# Substitutions in a minibinder against an Anaeromyxobacter ester cyclase

The target was an ester cyclase from Anaeromyxobacter, with the sequence: MAVDIKQSHRRLFEEAWTKGNFGVFDEICDRGYRGHDPMTGDTDLEQTRETCRMYRSAFPDVKPTFLGSYADGDTVVTHWRMTGTHRGALMGIEPTGTRCTVEGISLAKFKGGKIVEEWTQWDGLGLLRQLGVAPTAQPGAGARPPETRPHA

Its site lay largely on strands, where Tyr70, Val77, Ile105 and Leu107 offered nonpolar surface among the polar Asp72, His79, Glu103 and Gln121. It extended over Asp123, in a loop, to a helix bearing Leu125, Gly126 and Arg129.

The starting minibinder had 92 residues: MRRIIAASVMYTEIDGEDIATVVLVFKDEDGPSMTAVRIPADELADAMDGRRISVRALKRLLRKHGHDVLDDVVGEDEEVDFSISDEYRRRR

A model of the two together, with the target as the first chain:
């Protein structure tokens, strides 16, 4: 069980985002994985994999840069920056050719050497802004994440 | 009582206003947690000394904008360091 969880979390980013090896999610994440993200809300492992695939399809050259990481017990915090060029359709937005940069921070909880739950905060509205979409205020971003998903 | 163990800030324009999204990662006896709050970017920039701000000053600024997320944090004389985040680029 002496897995280097900081290294495992970085490897997830490198294999999935840089290399497009989406099989890495099965290696590093538990089958019961839960993800929390302001753009998608709560997701299971397959939905998280598909989200990564969607962004990679839109930004085939996406590359993470690791700004720092911190481990405390079974928890890892990773500060990251993603850069990429918008070359594929994203959520109905045709490719713009824009080179985009966003930052985020992800908190991953490990159990038995695998990620069981992950929280991410990142500048999704800023991404839309860079793509020429005028973002509006995102409700609920200033409070702790809700347990339910109101969608009306 | 919670302790801040990581922080990040992200800047974007929403409806013509520059907004800072402040992300705080906390730790207490129950484990870590993460919260994000939004404030005007220029107010955060004005309150910082370089890329740093004291927990006390940040708490006051966040409460001014209706966020009480730092009310139960220890170490008010410690600083939050945003040096690894992108700098705010002021609008003209």
């Amino acid at each position: 069980m002496a897995v280097d969880i900081k290294q495992s979390h970085r490897r997830l980013f490198e294999e999935a985002w840089t290399k497009g090896n989406f099989g890495v999610f099965d290696e590093i994440c538990d089958r019961g994985y839960r993800g929390h993200d302001p753009m998608t809300g709560d997701t299971d492992l397959e939905q998280t994999r598909e989200t990564c695939r969607m962004y990679r399809s839109a930004f085939p050259d996406v590359k993470p840069t690791f700004l720092g990481s911190y481990a405390d017990g079974d928890t890892v915090v990773t500060h990251w920056r993603m850069t990429g060029t918008h070359r594929g359709a994203l959520m109905g937005i045709e490719p713009t050719g824009t080179r985009c940069t966003v930052e985020g921070i992800s908190l991953a909880k490990f159990k038995g050497g695998k990620i069981v739950e992950e929280w991410t905060q990142w500048d999704g509205l800023g991404l839309l802004r860079q793509l020429g979409v005028a973002p509006t205020a995102q409700p609920g971003a200033g409070a702790r994440p809700p347990e339910t998903r109101p969608h009306a | 009582m919670r302790r801040i163990i990581a922080a990040s800030v992200m800047y974007t324009e929403i409806d013509g206003e520059d907004i800072a999204t402040v992300v705080l990662v906390f730790k207490d006896e129950d484990g870590p947690s993460m919260t994000a709050v939004r404030i005007p970017a220029d107010e955060l920039a004005d309150a910082m000394d370089g890329r740093r701000i004291s927990v006390r000053a940040l708490k006051r600024l966040l409460r001014k904008h209706g966020h009480d997320v730092l009310d139960d944090v220890v170490g008010e004389d410690e600083e939050v360091d945003f040096s690894i985040s992108d700098e705010y680029r002021r609008r003209r």

Three binder strands and a loop near the C terminus met this surface. All structures and binding effects were computed rather than measured.

## Alanine 6 to aspartate, threonine 12 to asparagine, aspartate 86 to asparagine

Computed binding rose sharply with these three substitutions, and the candidate became the parent. Ala6 had grazed the target, whereas Asp6 hydrogen-bonded to its Tyr70 and His79. Asn12 kept threonine's packing against target Leu125 and added hydrogen bonds to Asp123, Arg129 and the Gly126 backbone. Position 86 exchanged a salt bridge with target Arg81 for a hydrogen bond to Asp123. The pose shifted, and binder Glu13 lost its salt bridge to target Arg129. The new bonds plausibly outweighed these losses, although no substitution could be credited alone.

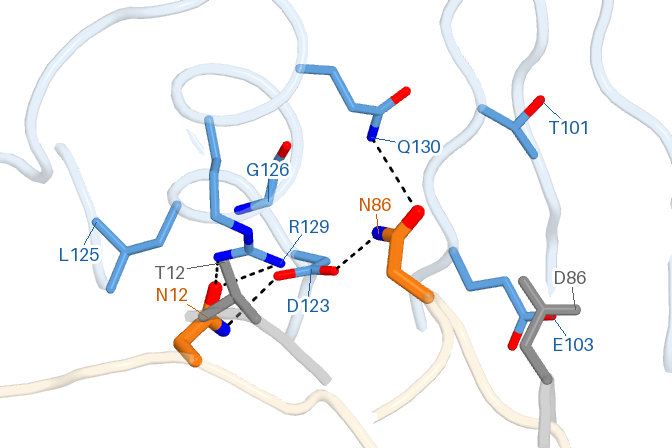
Threonine 12 and aspartate 86 to asparagine near target Asp123 and Arg129, with old side chains gray, new ones orange and target residues blue. These views use one predicted model apiece and draw its polar contacts as dashes; the text counts only contacts that most of the models share.

## Asparagine 12 to aspartate, glutamate 13 to tyrosine, valine 23 to serine

This combination sent computed binding far down. No reliable pose emerged, so explanations rested on the parent's contacts. Asp12 might have been repelled by target Asp123, while serine would have removed nonpolar surface that Val23 laid against target Ile105 and Gln121. Glu13 had only brushed target Pro135.

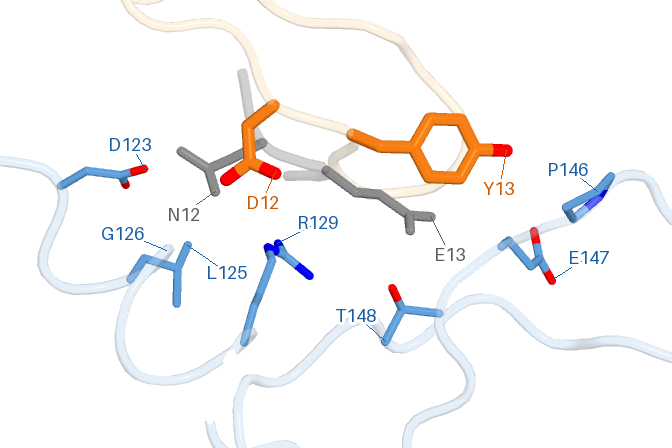
Asparagine 12 to aspartate and glutamate 13 to tyrosine, with target Asp123, Leu125 and Arg129.

## Valine 25 to isoleucine

Isoleucine at position 25 alone lowered computed binding greatly. Val25, on the second strand, had rested against target Val77 and Ile105, and the candidate could not be placed with confidence. Since both residues are hydrophobic and branched, there was probably no room for the extra carbon.

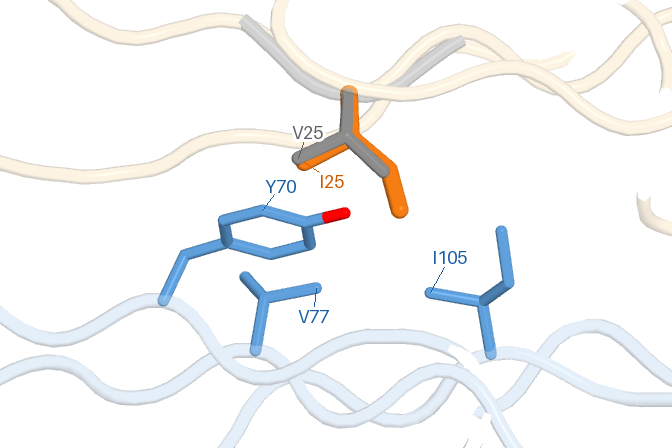
Valine 25 to isoleucine, overlaid on the parent's pose beside target Tyr70, Val77 and Ile105.

## Isoleucine 5 to lysine, methionine 10 to phenylalanine, asparagine 12 to threonine

Computed binding fell steeply after these first-strand substitutions, leaving the pose uncertain. In the parent, Ile5 lay against target Tyr70, and Met10 against target Trp122 and Asp123. A charge at the first contact, a rigid ring at the second or the loss of Asn12's hydrogen bonds could each have contributed.

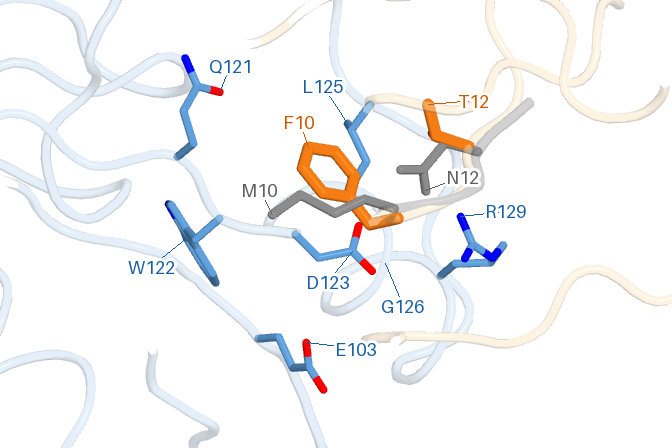
Methionine 10 to phenylalanine and asparagine 12 to threonine, overlaid on the parent's pose near target Trp122, Asp123 and Arg129.

## Proline 32 to leucine

With leucine at position 32, computed binding went up, and this candidate became the parent. Both residues contacted target Tyr70, Ala71, Asp72, Thr75 and Val77, so new partners did not explain the gain. Leucine may have filled the patch more closely, or suited the third strand's backbone better than proline.

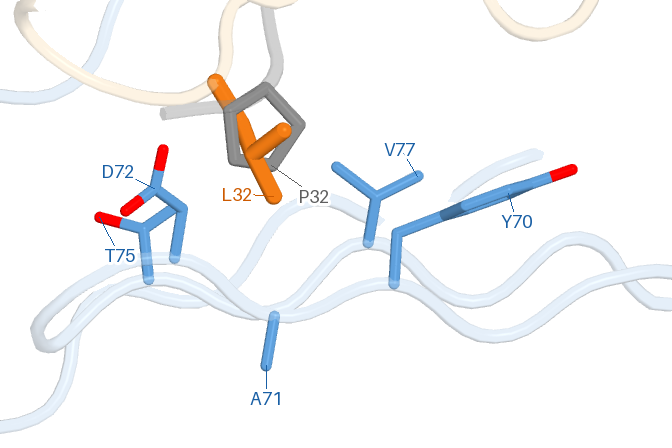
Proline 32 to leucine, with target Tyr70, Thr75 and Val77.

## Leucine 32 to tyrosine, isoleucine 84 to valine, asparagine 86 to isoleucine

A large drop in computed binding followed these substitutions, with no dependable pose. Tyrosine may have been too bulky for Leu32's patch, and an isoleucine side chain could not reproduce Asn86's hydrogen bonds to target Asp123 and Gln130. Ile84 had scarcely reached target Glu103.

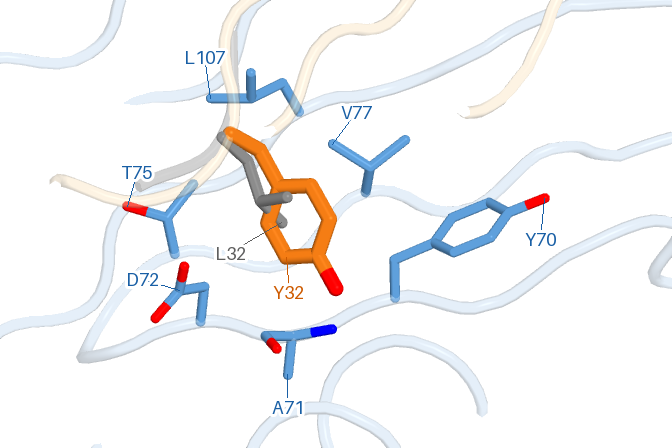
Leucine 32 to tyrosine, overlaid on the parent's pose near target Tyr70, Val77 and Leu107.

## Alanine 45 to valine

Valine at position 45 left computed binding essentially unchanged, and the parent was kept. Neither residue at this helical position made lasting contact with the target, which probably explained the indifference.

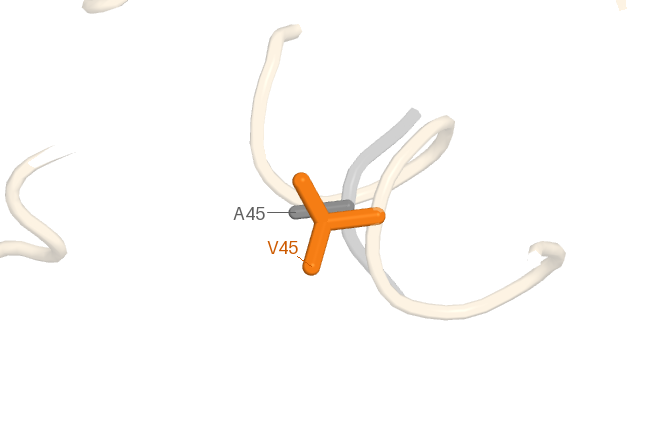
Alanine 45 to valine, with no target residue near enough to draw.

## Asparagine 12 to arginine, glycine 31 to lysine, asparagine 86 to glutamine

Together these substitutions drove computed binding far down. Arg12 still touched target Leu125 but lost asparagine's hydrogen bonds and brought positive charge near target Arg129. Gln86 also lost its predecessor's bonds, merely grazing target Gln130. A new hydrogen bond from the Lys31 backbone to target Asp72 apparently could not compensate.

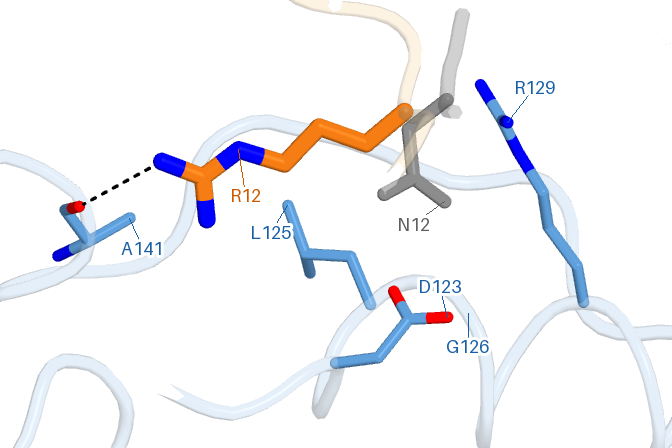
Asparagine 12 to arginine, with target Asp123, Leu125 and Arg129.

## Arginine 38 to methionine

Computed binding held about level with methionine at position 38, which was not carried forward. Arg38 had no persistent partner in the parent, and Met38 reached target Ala141, a peripheral contact that seemed to add little.

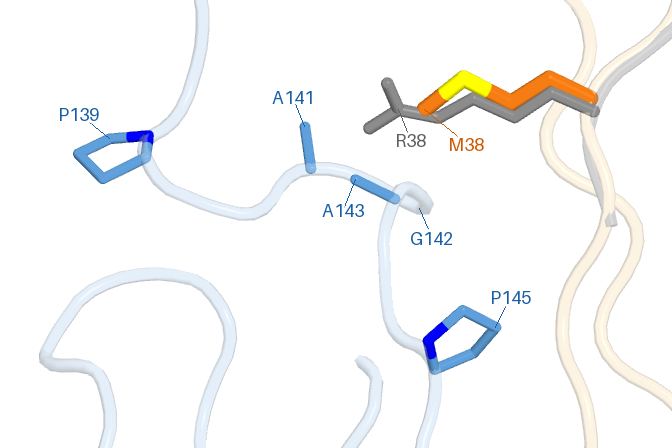
Arginine 38 to methionine, with target Pro139, Ala141 and Ala143.

## Asparagine 86 to serine

Serine at position 86 made no appreciable difference to computed binding, so the parent remained. This loop residue kept its hydrogen bond to target Asp123 and traded one with Gln130 for one with Arg129, apparently an even exchange.

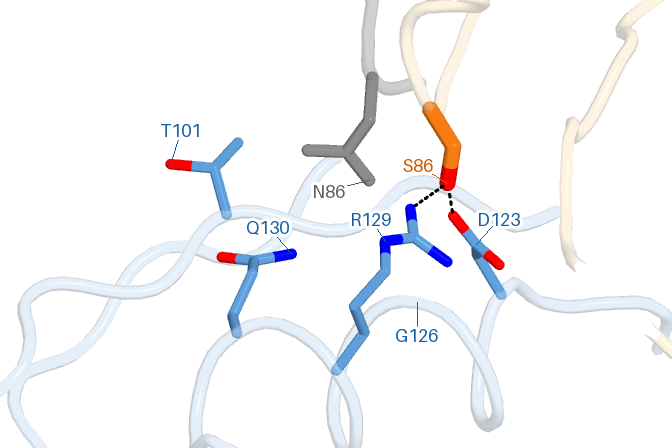
Asparagine 86 to serine, with target Asp123, Arg129 and Gln130.

## Asparagine 12 to valine, aspartate 15 to serine, arginine 38 to tyrosine

In this candidate, computed binding went down. Val12 preserved packing against target Leu125, but its nonpolar side chain could form none of asparagine's hydrogen bonds. That loss was a plausible cause, though not isolated: position 15 had no stable contact before or after, and Tyr38 only skimmed target Ala141 and Ala143.

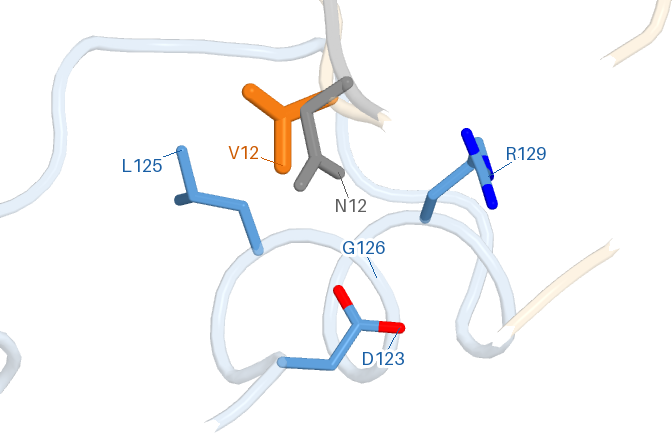
Asparagine 12 to valine, with target Asp123, Leu125, Gly126 and Arg129.

## Tyrosine 11 to glutamine, threonine 21 to phenylalanine, leucine 32 to threonine

These substitutions cut computed binding severely, and no trustworthy pose was obtained. Smaller and more polar, threonine may have covered Leu32's patch poorly. Tyr11 had bonded to target Arg129 through its backbone and Thr21 had lacked a steady partner, so their replacements might have acted through the binder's fold.

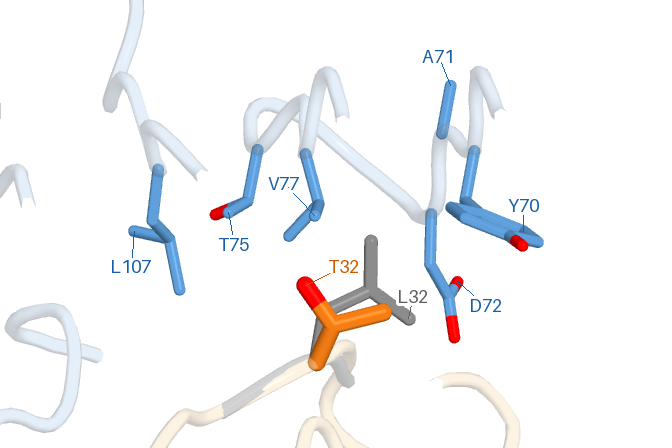
Leucine 32 to threonine, overlaid on the parent's pose near target Tyr70, Thr75 and Val77.

## Lysine 27 to tyrosine

Computed binding plunged with tyrosine at position 27. Lys27, on the second strand, had formed a salt bridge with target Asp72. The candidate's pose was unresolved, so the lost charge could not be separated from the ring's bulk as the likely cause.

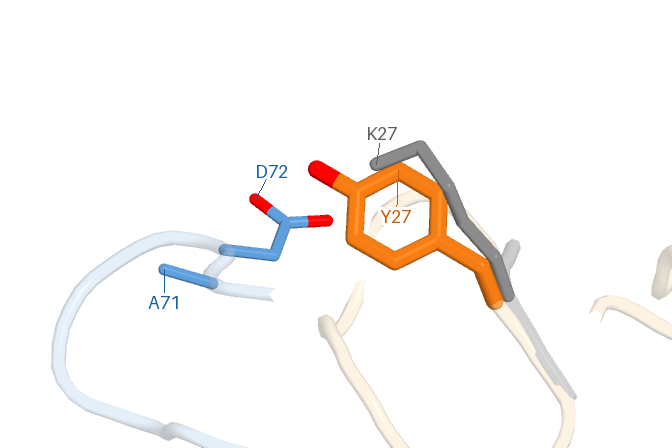
Lysine 27 to tyrosine, overlaid on the parent's pose beside target Ala71 and Asp72.

## Serine 8 to leucine, tyrosine 11 to phenylalanine, asparagine 86 to serine

This set raised computed binding and was carried forward. Where Ser8 had made only glancing contacts, Leu8 settled against target Glu103, Gly104 and Ile105. Phe11 lost the backbone bond to target Arg129, while Ser86 bonded to both Arg129 and Asp123, also reaching the latter through its backbone. Because Ser86 alone had been neutral, added burial by Leu8 was a reasonable explanation, although Phe11 or a joint effect could not be excluded.

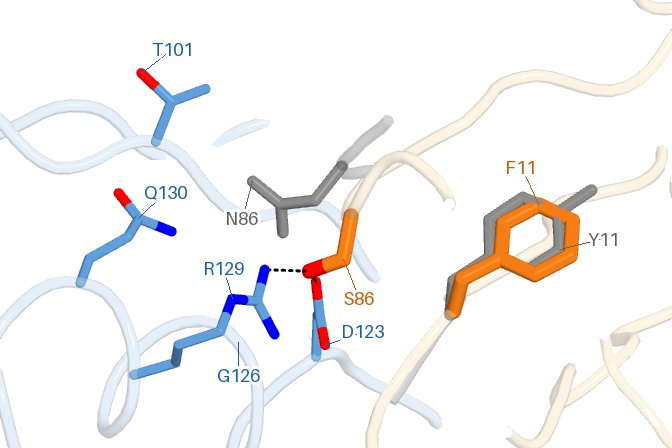
Asparagine 86 to serine and tyrosine 11 to phenylalanine, with target Asp123, Arg129 and Gln130.

## Methionine 10 to histidine, isoleucine 14 to aspartate, valine 23 to alanine

Replacing these three hydrophobic residues brought computed binding down. His10 gained a hydrogen bond to target Asp123 but lost methionine's contact with Trp122. Asp14 gave up isoleucine's packing against target Leu125 and Gln138, while Ala23 still touched target Gln121. The pose shifted, and binder Asn12 lost its contacts with target Leu125 and Gly126, suggesting that nonpolar packing had helped position the polar groups.

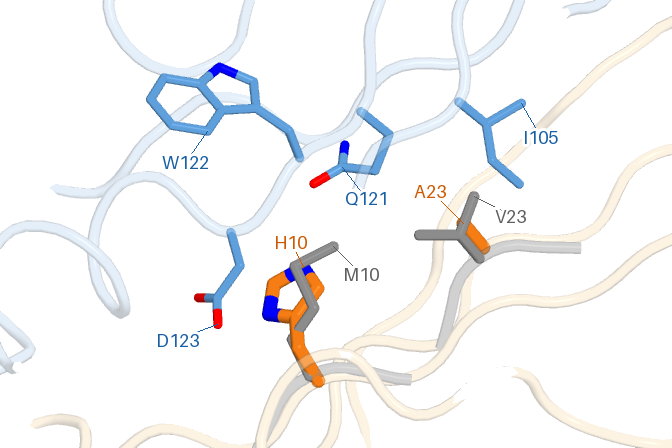
Methionine 10 to histidine and valine 23 to alanine, with target Ile105, Gln121, Trp122 and Asp123.

## The final design and the target's preferences

The best design overall was the candidate that introduced Leu8, Phe11 and Ser86, having inherited Asp6, Asn12 and Leu32. Its computed binding stood far above that of the start, and its sequence was: MRRIIDALVMFNEIDGEDIATVVLVFKDEDGLSMTAVRIPADELADAMDGRRISVRALKRLLRKHGHDVLDDVVGEDEEVDFSISSEYRRRR

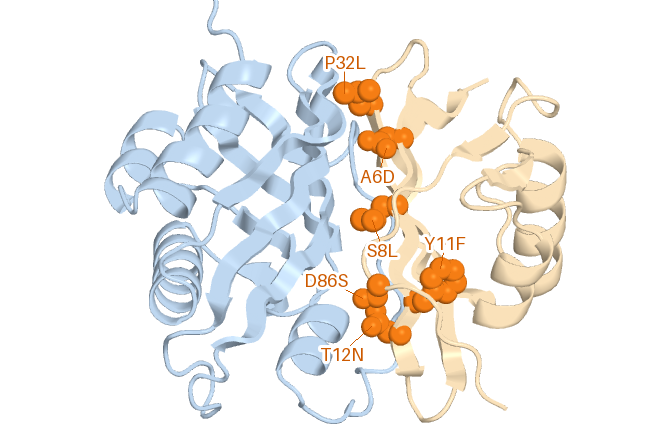
The final complex, with the target pale blue, the binder pale orange and side chains that differ from the start as orange spheres.

The predictions favored nonpolar side chains along the binder's strands: Leu8 and Val25 by target Ile105, Leu32 by Tyr70 and Val77, Met10 by Trp122, and Ile14 by Leu125. Binder Ile5, Val23, Met34 and Ala36 completed this face, though none was varied alone. Around it they favored matched polar groups: Asp6 facing target Tyr70 and His79, Lys27 facing Asp72, and Asn12 and a small hydrogen-bonding residue at 86 facing Asp123 and its neighboring helix.

They most clearly disfavored enlarging Val25 to isoleucine and replacing Lys27 with tyrosine. Computed binding also fell whenever Asn12 or Leu32 was replaced, always alongside other substitutions, whereas single changes at the peripheral positions 38 and 45 made little difference.